# A helical minibinder against the Mycoplasmopsis PTS sugar transporter subunit IIA

Target sequence: MKFEIKNLINENSIFLNVQGQSHDEVLENICIMLEKNNFIENAQKFFNALIYRENIMSTALNDQIAVPHGISSTVLKPFVALVRLENEIDWNAKDNKPVKLLFVIGTSKTDRDHQIDILQMISLLSLDEQLIEFFLKTNDTEKIKNMIDEKDLYIY

Starting binder, 68 residues: DDEEEEIVIRLDVIFLEMMRFYKGFAKNMDPDERKEMKKLLVRTFFMVKADMIEEAEEEEDDRDDDDD

Folding the sequences together gives this model.
């Protein structure tokens, strides 16, 4: 209720064709892009938070989707980045499939209680197979944003 | 403060395991069964979250031990 998906994912947090040959390289590149777009103040600091969480238990949700997430003081306000990778990357998924679509979630330490709500919302959104296929195939961030806005209204 | 971080991590892990479990079953369900299981998943996680938050709040309220 406090966070609507249309307010968490905007065109400047939709990254298509993200490069990287490995799990860590992909996350490093994403953090650089997040810093450039002012979602975080320090790319290395957020990368460390993401890796810390991944080391507890992989964030892969099967079916080529993962939800990397981290709590860090470098996060300016809660965000979600929709990321499509150029290459399929091993994420230690239980279905043994590589991932291609990421929802990267960040919260500050003062907003850490909201991370579970955001994680739940994004994970449940990932159950919509037609929507996920649309995210995997569409090359226009504005169309992706428009679809997210329509879906968020439906979920309410 | 440290207890709040543990609860967030516990909920995080529990929720992702529930999602993986659901996705394993959903492959063998028809659309109506999937819809009902999704409702059950959402309700179950809501209850687990509420129980864990209540448990943390009860631990803070145990300061009643110092009323003597």
């Amino acid at each position: 209720m406090k966070f609507e998906i249309k307010n968490l994912i905007n065109e400047n947090s939709i990254f298509l064709n993200v490069q990287g040959q490995s799990h860590d390289e992909v996350l490093e590149n994403i953090c650089i892009m997040l810093e450039k777009n002012n979602f975080i103040e320090n790319a290395q600091k957020f990368f460390n938070a993401l890796i810390y969480r991944e080391n507890i238990m992989s964030t892969a949700l099967n079916d080529q989707i993962a939800v990397p997430h981290g709590i860090s003081s470098t996060v300016l306000k809660p965000f979600v980045a929709l990321v499509r990778l150029e290459n399929e990357i091993d994420w230690n998924a239980k279905d043994n499939k590589p991932v291609k679509l990421l929802f990267v979630i960040g919260t500050s330490k003062t907003d850490r209680d909201h991370q579970i709500d955001i994680l739940q919302m994004i994970s449940l959104l990932s159950l919509d197979e037609q929507l996920i296929e649309f995210f995997l195939k569409t090359n226009d961030t504005e169309k992706i944003k428009n679809m997210i806005d329509e879906k968020d209204l439906y979920i309410y | 403060d440290d207890e709040e971080e543990e609860i967030v991590i516990r909920l995080d892990v529990i929720f992702l395991e529930m999602m993986r479990f659901y996705k394993g079953f959903a492959k063998n369900m028809d659309p109506d069964e999937r819809k009902e299981m999704k409702k059950l998943l959402v309700r179950t996680f809501f209850m687990v979250k509420a129980d864990m938050i209540e448990e943390a709040e009860e631990e803070e309220d145990d300061r009643d031990d110092d009323d003597d």

The site on subunit IIA combined nonpolar side chains, including Met57, Ile116, Leu119, Leu124 and Leu127, with charged ones such as Arg53, Lys94 and Asp117. The binder lay against it mainly through helix 1, with further contacts from helix 2. Every binder residue discussed is numbered 49 or lower, and every target residue 53 or higher.

All structures and binding effects were computed, and experiments might show something different. Each round was compared with the baseline, the best design up to that point.

## 1. Lys23 to Arg, Lys49 to Ile

Changing Lys23 to Arg in helix 1 and Lys49 to Ile in helix 2 weakened predicted binding. Lys23 had hydrogen-bonded to the target's Leu61 backbone, and Lys49 had formed a salt bridge with Asp117, which isoleucine cannot do. The variant could not be placed reliably, so the cause remained uncertain.

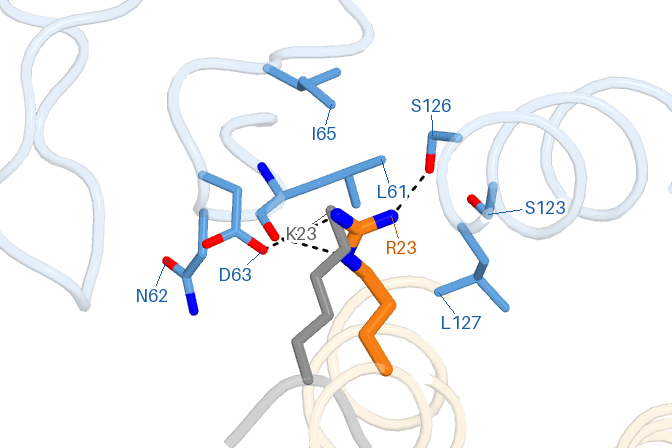
Lys23 to Arg, with the old side chain gray, the new one orange, and target residues including Leu61 and Leu127 blue. Each close-up shows one of several predicted models, with close polar atoms joined by dashes; the text goes by what most predictions agree on, which may be fewer bonds.

## 2. Asp1 to Glu, Glu17 to Asn

Asp1 to Glu and Glu17 to Asn left predicted affinity essentially unchanged and were not kept. At the binder's N-terminus, a salt bridge with target Arg112 became a backbone hydrogen bond. In helix 1, Asn17 still rested on Met57 but gave up the salt bridge with Lys94. Neither ion pair appeared essential.

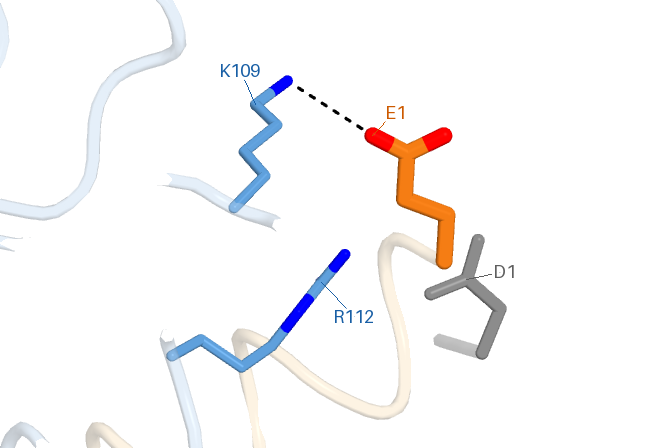
Asp1 to Glu beside target Lys109 and Arg112.

## 3. Arg20 to Leu, Lys38 to His, Leu41 to Asn

The predicted effect of Arg20 to Leu, Lys38 to His and Leu41 to Asn was negative. Leu20 met target Leu61, Asn62 and Lys94 but lacked arginine's hydrogen bond to the Ala60 backbone. On helix 2, residue 38 moved from Leu127 to Leu124, and residue 41 lost its marginal contacts. Binder Leu16 also left Leu119, so several losses may have contributed.

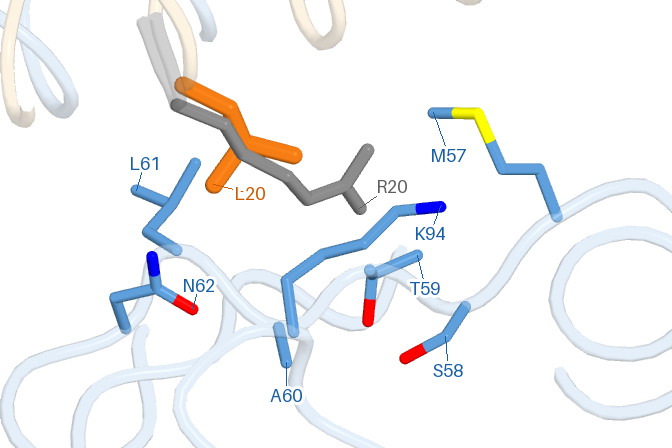
Arg20 to Leu near target Ala60, Leu61, Asn62 and Lys94.

## 4. Phe15 to Trp, Leu16 to Ile

With Phe15 to Trp and Leu16 to Ile, in the middle of helix 1, predicted affinity rose, and both entered the baseline. Trp15 kept the contacts with target Leu119, Gln120 and Ser123, reached Leu124 and hydrogen-bonded to Ser123. Ile16 exchanged Val67 for Leu61. The indole's larger surface and NH donor offered a plausible explanation, although the two substitutions were not tested separately.

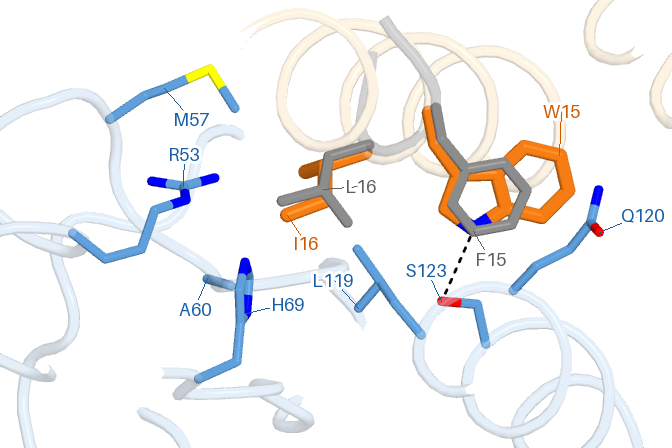
Phe15 to Trp and Leu16 to Ile among target Met57, Leu119, Gln120 and Ser123.

## 5. Glu4 to Gln, Lys23 to Tyr

Glu4 to Gln together with Lys23 to Tyr made the modelled interaction weaker. Neutral Gln4, early in helix 1, lost the salt bridge that Glu4 now made with target Arg112. Tyr23 stayed on Leu127 but hydrogen-bonded to the backbone of Ser126 instead of Leu61. Either change could have been responsible.

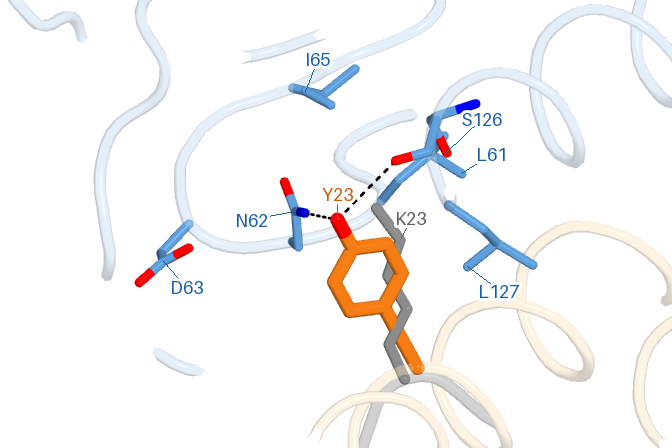
Lys23 to Tyr with target Leu61, Asn62, Ser126 and Leu127.

## 6. Glu17 to Thr, Val42 to Ile, Phe45 to Leu

After Glu17 to Thr, Val42 to Ile and Phe45 to Leu, predicted affinity fell. Helix 2 gained contacts, with Ile42 against target Leu124 and Tyr156, and Leu45 against Gln120 as well as Ile116. On helix 1, however, Thr17 only grazed Met57 and Val8 left Ile116, losses that may have outweighed the gains.

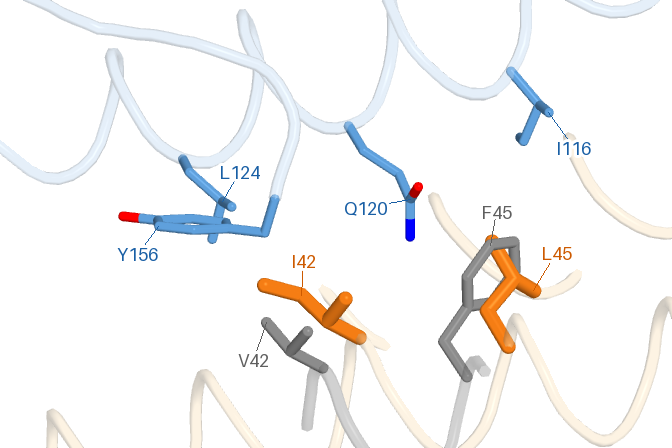
Val42 to Ile and Phe45 to Leu with target Ile116, Gln120, Leu124 and Tyr156.

## 7. Lys23 to Gln, Lys49 to Trp

Lys23 to Gln and Lys49 to Trp decreased predicted affinity. Gln23 hydrogen-bonded to target Asn62 in place of the Leu61 backbone, while Trp49 lay on Ile116 with no charge to offer Asp117. As in round 1, the result suggested that at least one of these lysines suited its surroundings better than its replacement.

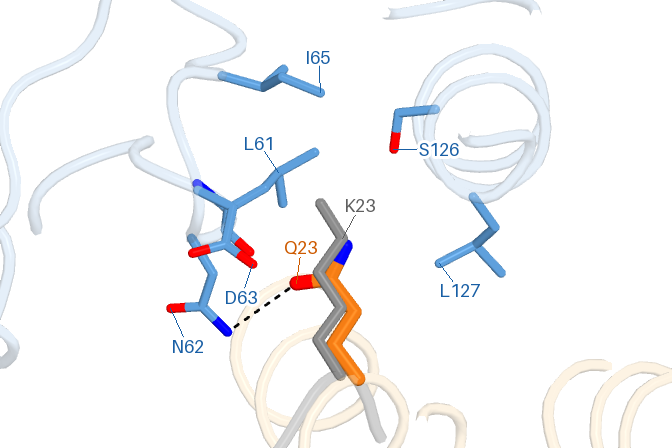
Lys23 to Gln near target Leu61, Asn62 and Leu127.

## 8. Ile16 to Tyr, Tyr22 to Arg

With Ile16 to Tyr and Tyr22 to Arg, predicted binding was far weaker. Ile16 had nestled among target Met57, Thr59, Leu61 and Leu119, and Tyr22 had covered Leu127. A bulky ring may have crowded the first site and a charge may have suited the second poorly, but no dependable bound structure emerged to check this.

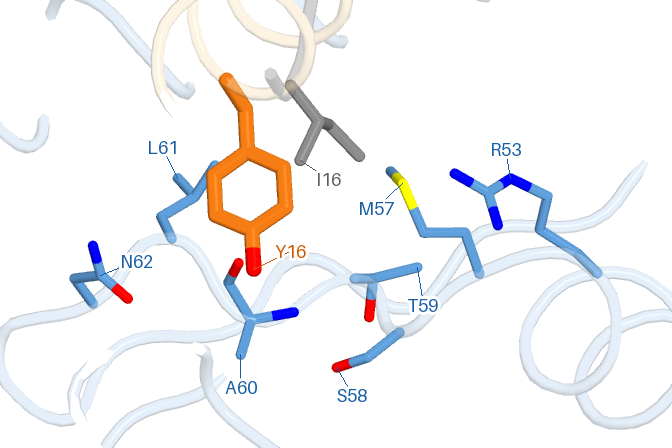
Ile16 to Tyr, superimposed on the earlier design's pose, near target Arg53, Met57, Thr59 and Leu61.

## 9. Asp12 to Phe, Ile16 to Lys

Asp12 to Phe and Ile16 to Lys, one helical turn apart, had a strongly negative predicted effect. Phe12 found nonpolar partners but lost the salt bridge with target Arg53 and the hydrogen bond to His69. Lys16 bonded to the Ala60 backbone and left Met57, Thr59 and Leu119. The binder shifted, probably because neither side chain matched the chemistry of its original site.

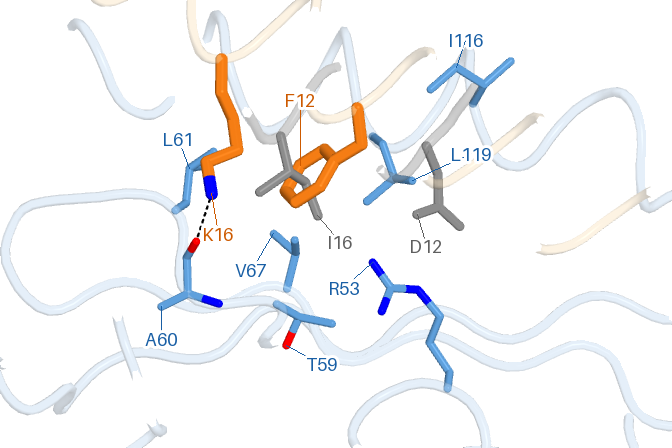
Asp12 to Phe and Ile16 to Lys among target Arg53, Ala60, Leu61, Val67 and Leu119.

## 10. Glu5 to Ile, Arg20 to Glu, Lys23 to Phe

Combining Glu5 to Ile, Arg20 to Glu and Lys23 to Phe weakened the modelled interaction. Ile5 reached target Ile71, and Glu20 paired with Lys94. However, positions 20 and 23 lost their hydrogen bonds to the loop backbone at Ser58, Ala60 and Leu61, and binder Ile16 left Leu61. The new charge pair apparently did not compensate for a looser hold on this loop.

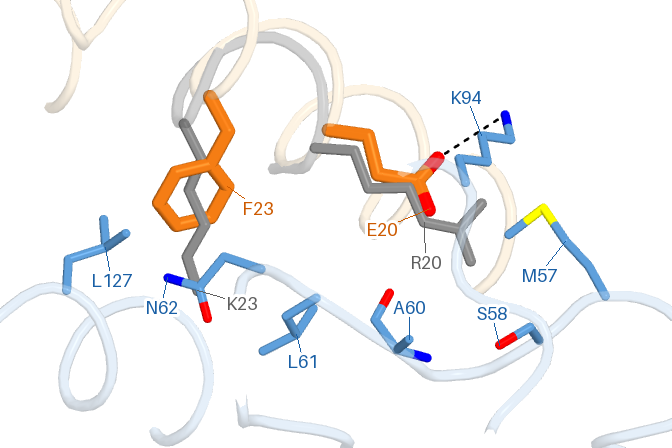
Arg20 to Glu and Lys23 to Phe with target Ser58, Ala60, Leu61 and Lys94.

## 11. Glu4 to Asp, Arg20 to Asn, Lys23 to Gly

Predicted binding held about level with Glu4 to Asp, Arg20 to Asn and Lys23 to Gly, and the baseline stood. Asp4 and Gly23 made only glancing contacts. Asn20 kept the hydrogen bond to target Ala60 and added one from its own backbone to Asn62, perhaps offsetting those losses. Lys23 was thus dispensable in this combination.

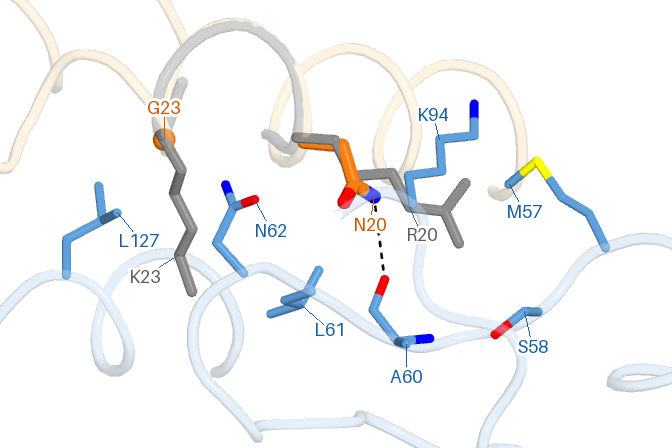
Arg20 to Asn and Lys23 to Gly near target Ala60, Asn62, Lys94 and Leu127.

## 12. Asp12 to Ser, Phe45 to Tyr

Asp12 to Ser and Phe45 to Tyr had a roughly neutral predicted effect and were not adopted. Ser12 hydrogen-bonded to target Arg53 and His69, suggesting that a small polar group could stand in for the charge. Tyr45 added contact with Gln120 and helix 1 gained packing, while binder Lys49 lost its salt bridge with Asp117.

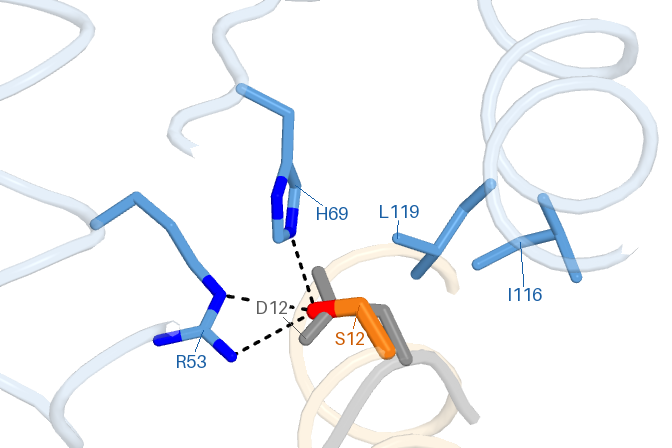
Asp12 to Ser beside target Arg53 and His69.

## 13. Asp12 to Asn, Tyr22 to Gln, Lys38 to Leu

With Asp12 to Asn, Tyr22 to Gln and Lys38 to Leu, predicted affinity fell sharply. Unlike serine, Asn12 did not engage target Arg53, bonding to Gln115 instead. Positions 22 and 38 both lost Leu127, and binder Val8, Ile9 and Lys23 also lost contacts. The large drop probably reflected disruption along much of the interface.

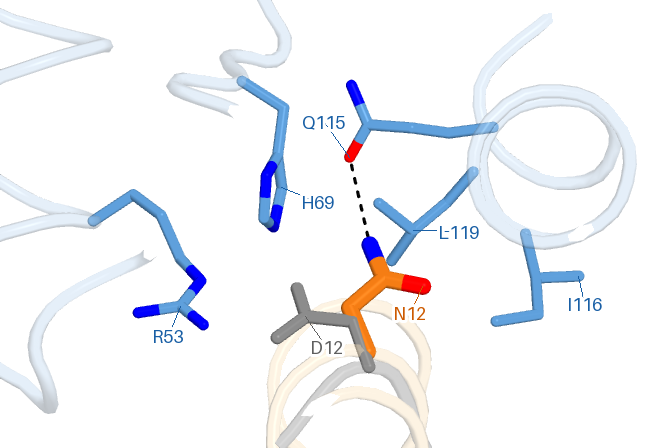
Asp12 to Asn with target Arg53, His69 and Gln115.

## 14. Ile16 to Ser, Tyr22 to Phe, Lys38 to Tyr

Ile16 to Ser, Tyr22 to Phe and Lys38 to Tyr gave weaker predicted binding. Both new rings maintained contact with target Leu127, and Tyr38 added a hydrogen bond to the Gln120 backbone. Ser16 bonded to Arg53 but gave up isoleucine's nonpolar packing, which seemed the likeliest cost.

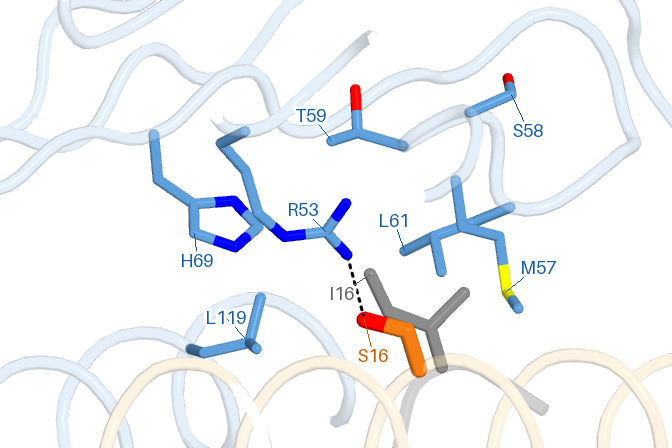
Ile16 to Ser among target Arg53, Met57, Thr59, Leu61 and Leu119.

## 15. Val8 to Ile, Arg20 to Ile

Val8 to Ile and Arg20 to Ile increased predicted affinity and were carried forward. One carbon larger than valine, Ile8 reached target Ile71, Arg112 and Gln115 as well as Ile116. Ile20 gave up hydrogen bonds to the loop but lay against Leu61, Asn62 and Lys94, removing a positive charge near that lysine. Binder Glu5 and Lys23 gained salt bridges with Arg112 and Asp63, respectively. Leu20 had made similar contacts in the unfavorable round 3, so the accompanying substitutions probably mattered.

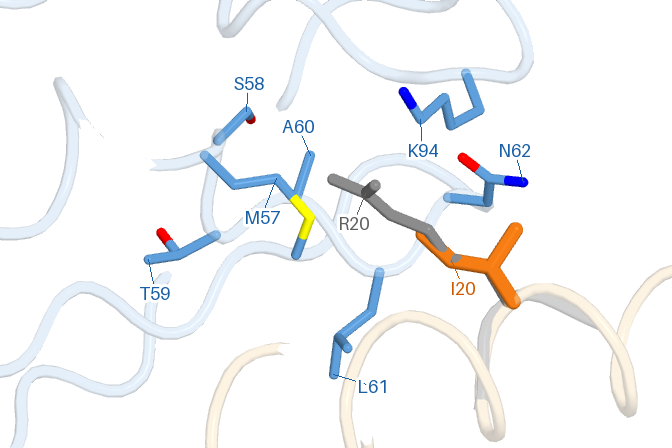
Arg20 to Ile near target Leu61, Asn62 and Lys94.

## 16. Val13 to Leu, Phe25 to Ala, Lys49 to Arg

Val13 to Leu, Phe25 to Ala and Lys49 to Arg strengthened the modelled interaction, and all were kept. The longer Leu13 spanned target Ile56 and Met57. Arg49 preserved the Asp117 salt bridge, leaned on Ile116 and hydrogen-bonded to the Asp113 backbone. These additions may have outweighed the salt bridges lost by binder Glu5. Residue 25 had no consistent target contact before or after, leaving its role unexplained.

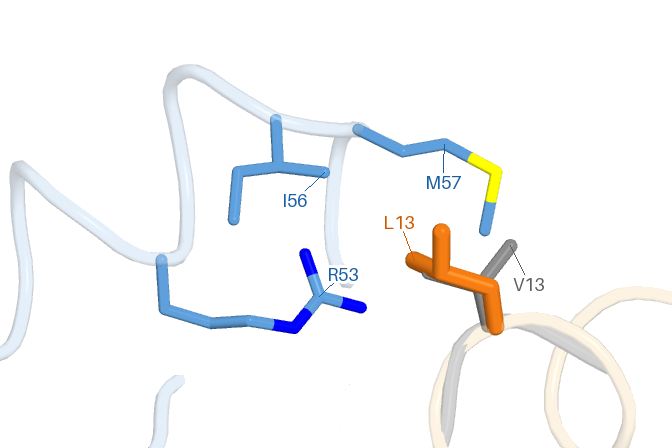
Val13 to Leu beside target Arg53, Ile56 and Met57.

## The resulting design

The best design combined the substitutions of rounds 4, 15 and 16. Its interface was modelled with confidence, and its predicted binding was far stronger than that of the starting binder.

Final sequence: DDEEEEIIIRLDLIWIEMMIFYKGAAKNMDPDERKEMKKLLVRTFFMVRADMIEEAEEEEDDRDDDDD

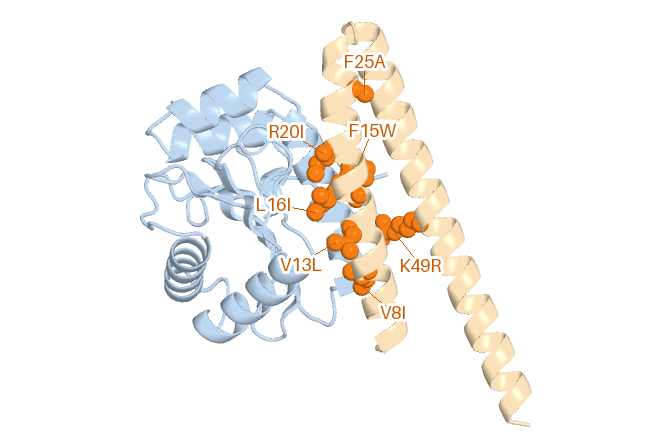
The final complex, with the target pale blue, the binder pale orange, and side chains that differ from the start as orange spheres.

The predictions favored a nonpolar face on helix 1: Ile8 on target Ile116, Leu13 on Ile56 and Met57, Ile16 against Met57, Thr59 and Leu61, and Ile20 beside Lys94. They also favored aromatic rings at binder positions 15 and 22, with Trp15 bonding to Ser123 and Tyr22 covering Leu127. The preferred polar groups were Asp12, or possibly Ser, engaging both Arg53 and His69, and Arg49 on helix 2 facing Asp117.

Designs were predicted to fare worse with an aromatic, charged or small polar residue at 16, a residue at 12 that abandoned Arg53, or a nonpolar residue at 49. The same held for Arg, Gln or aromatic replacements of Lys23, although Gly was tolerated. Because substitutions always came in groups, each preference remained an inference from combinations.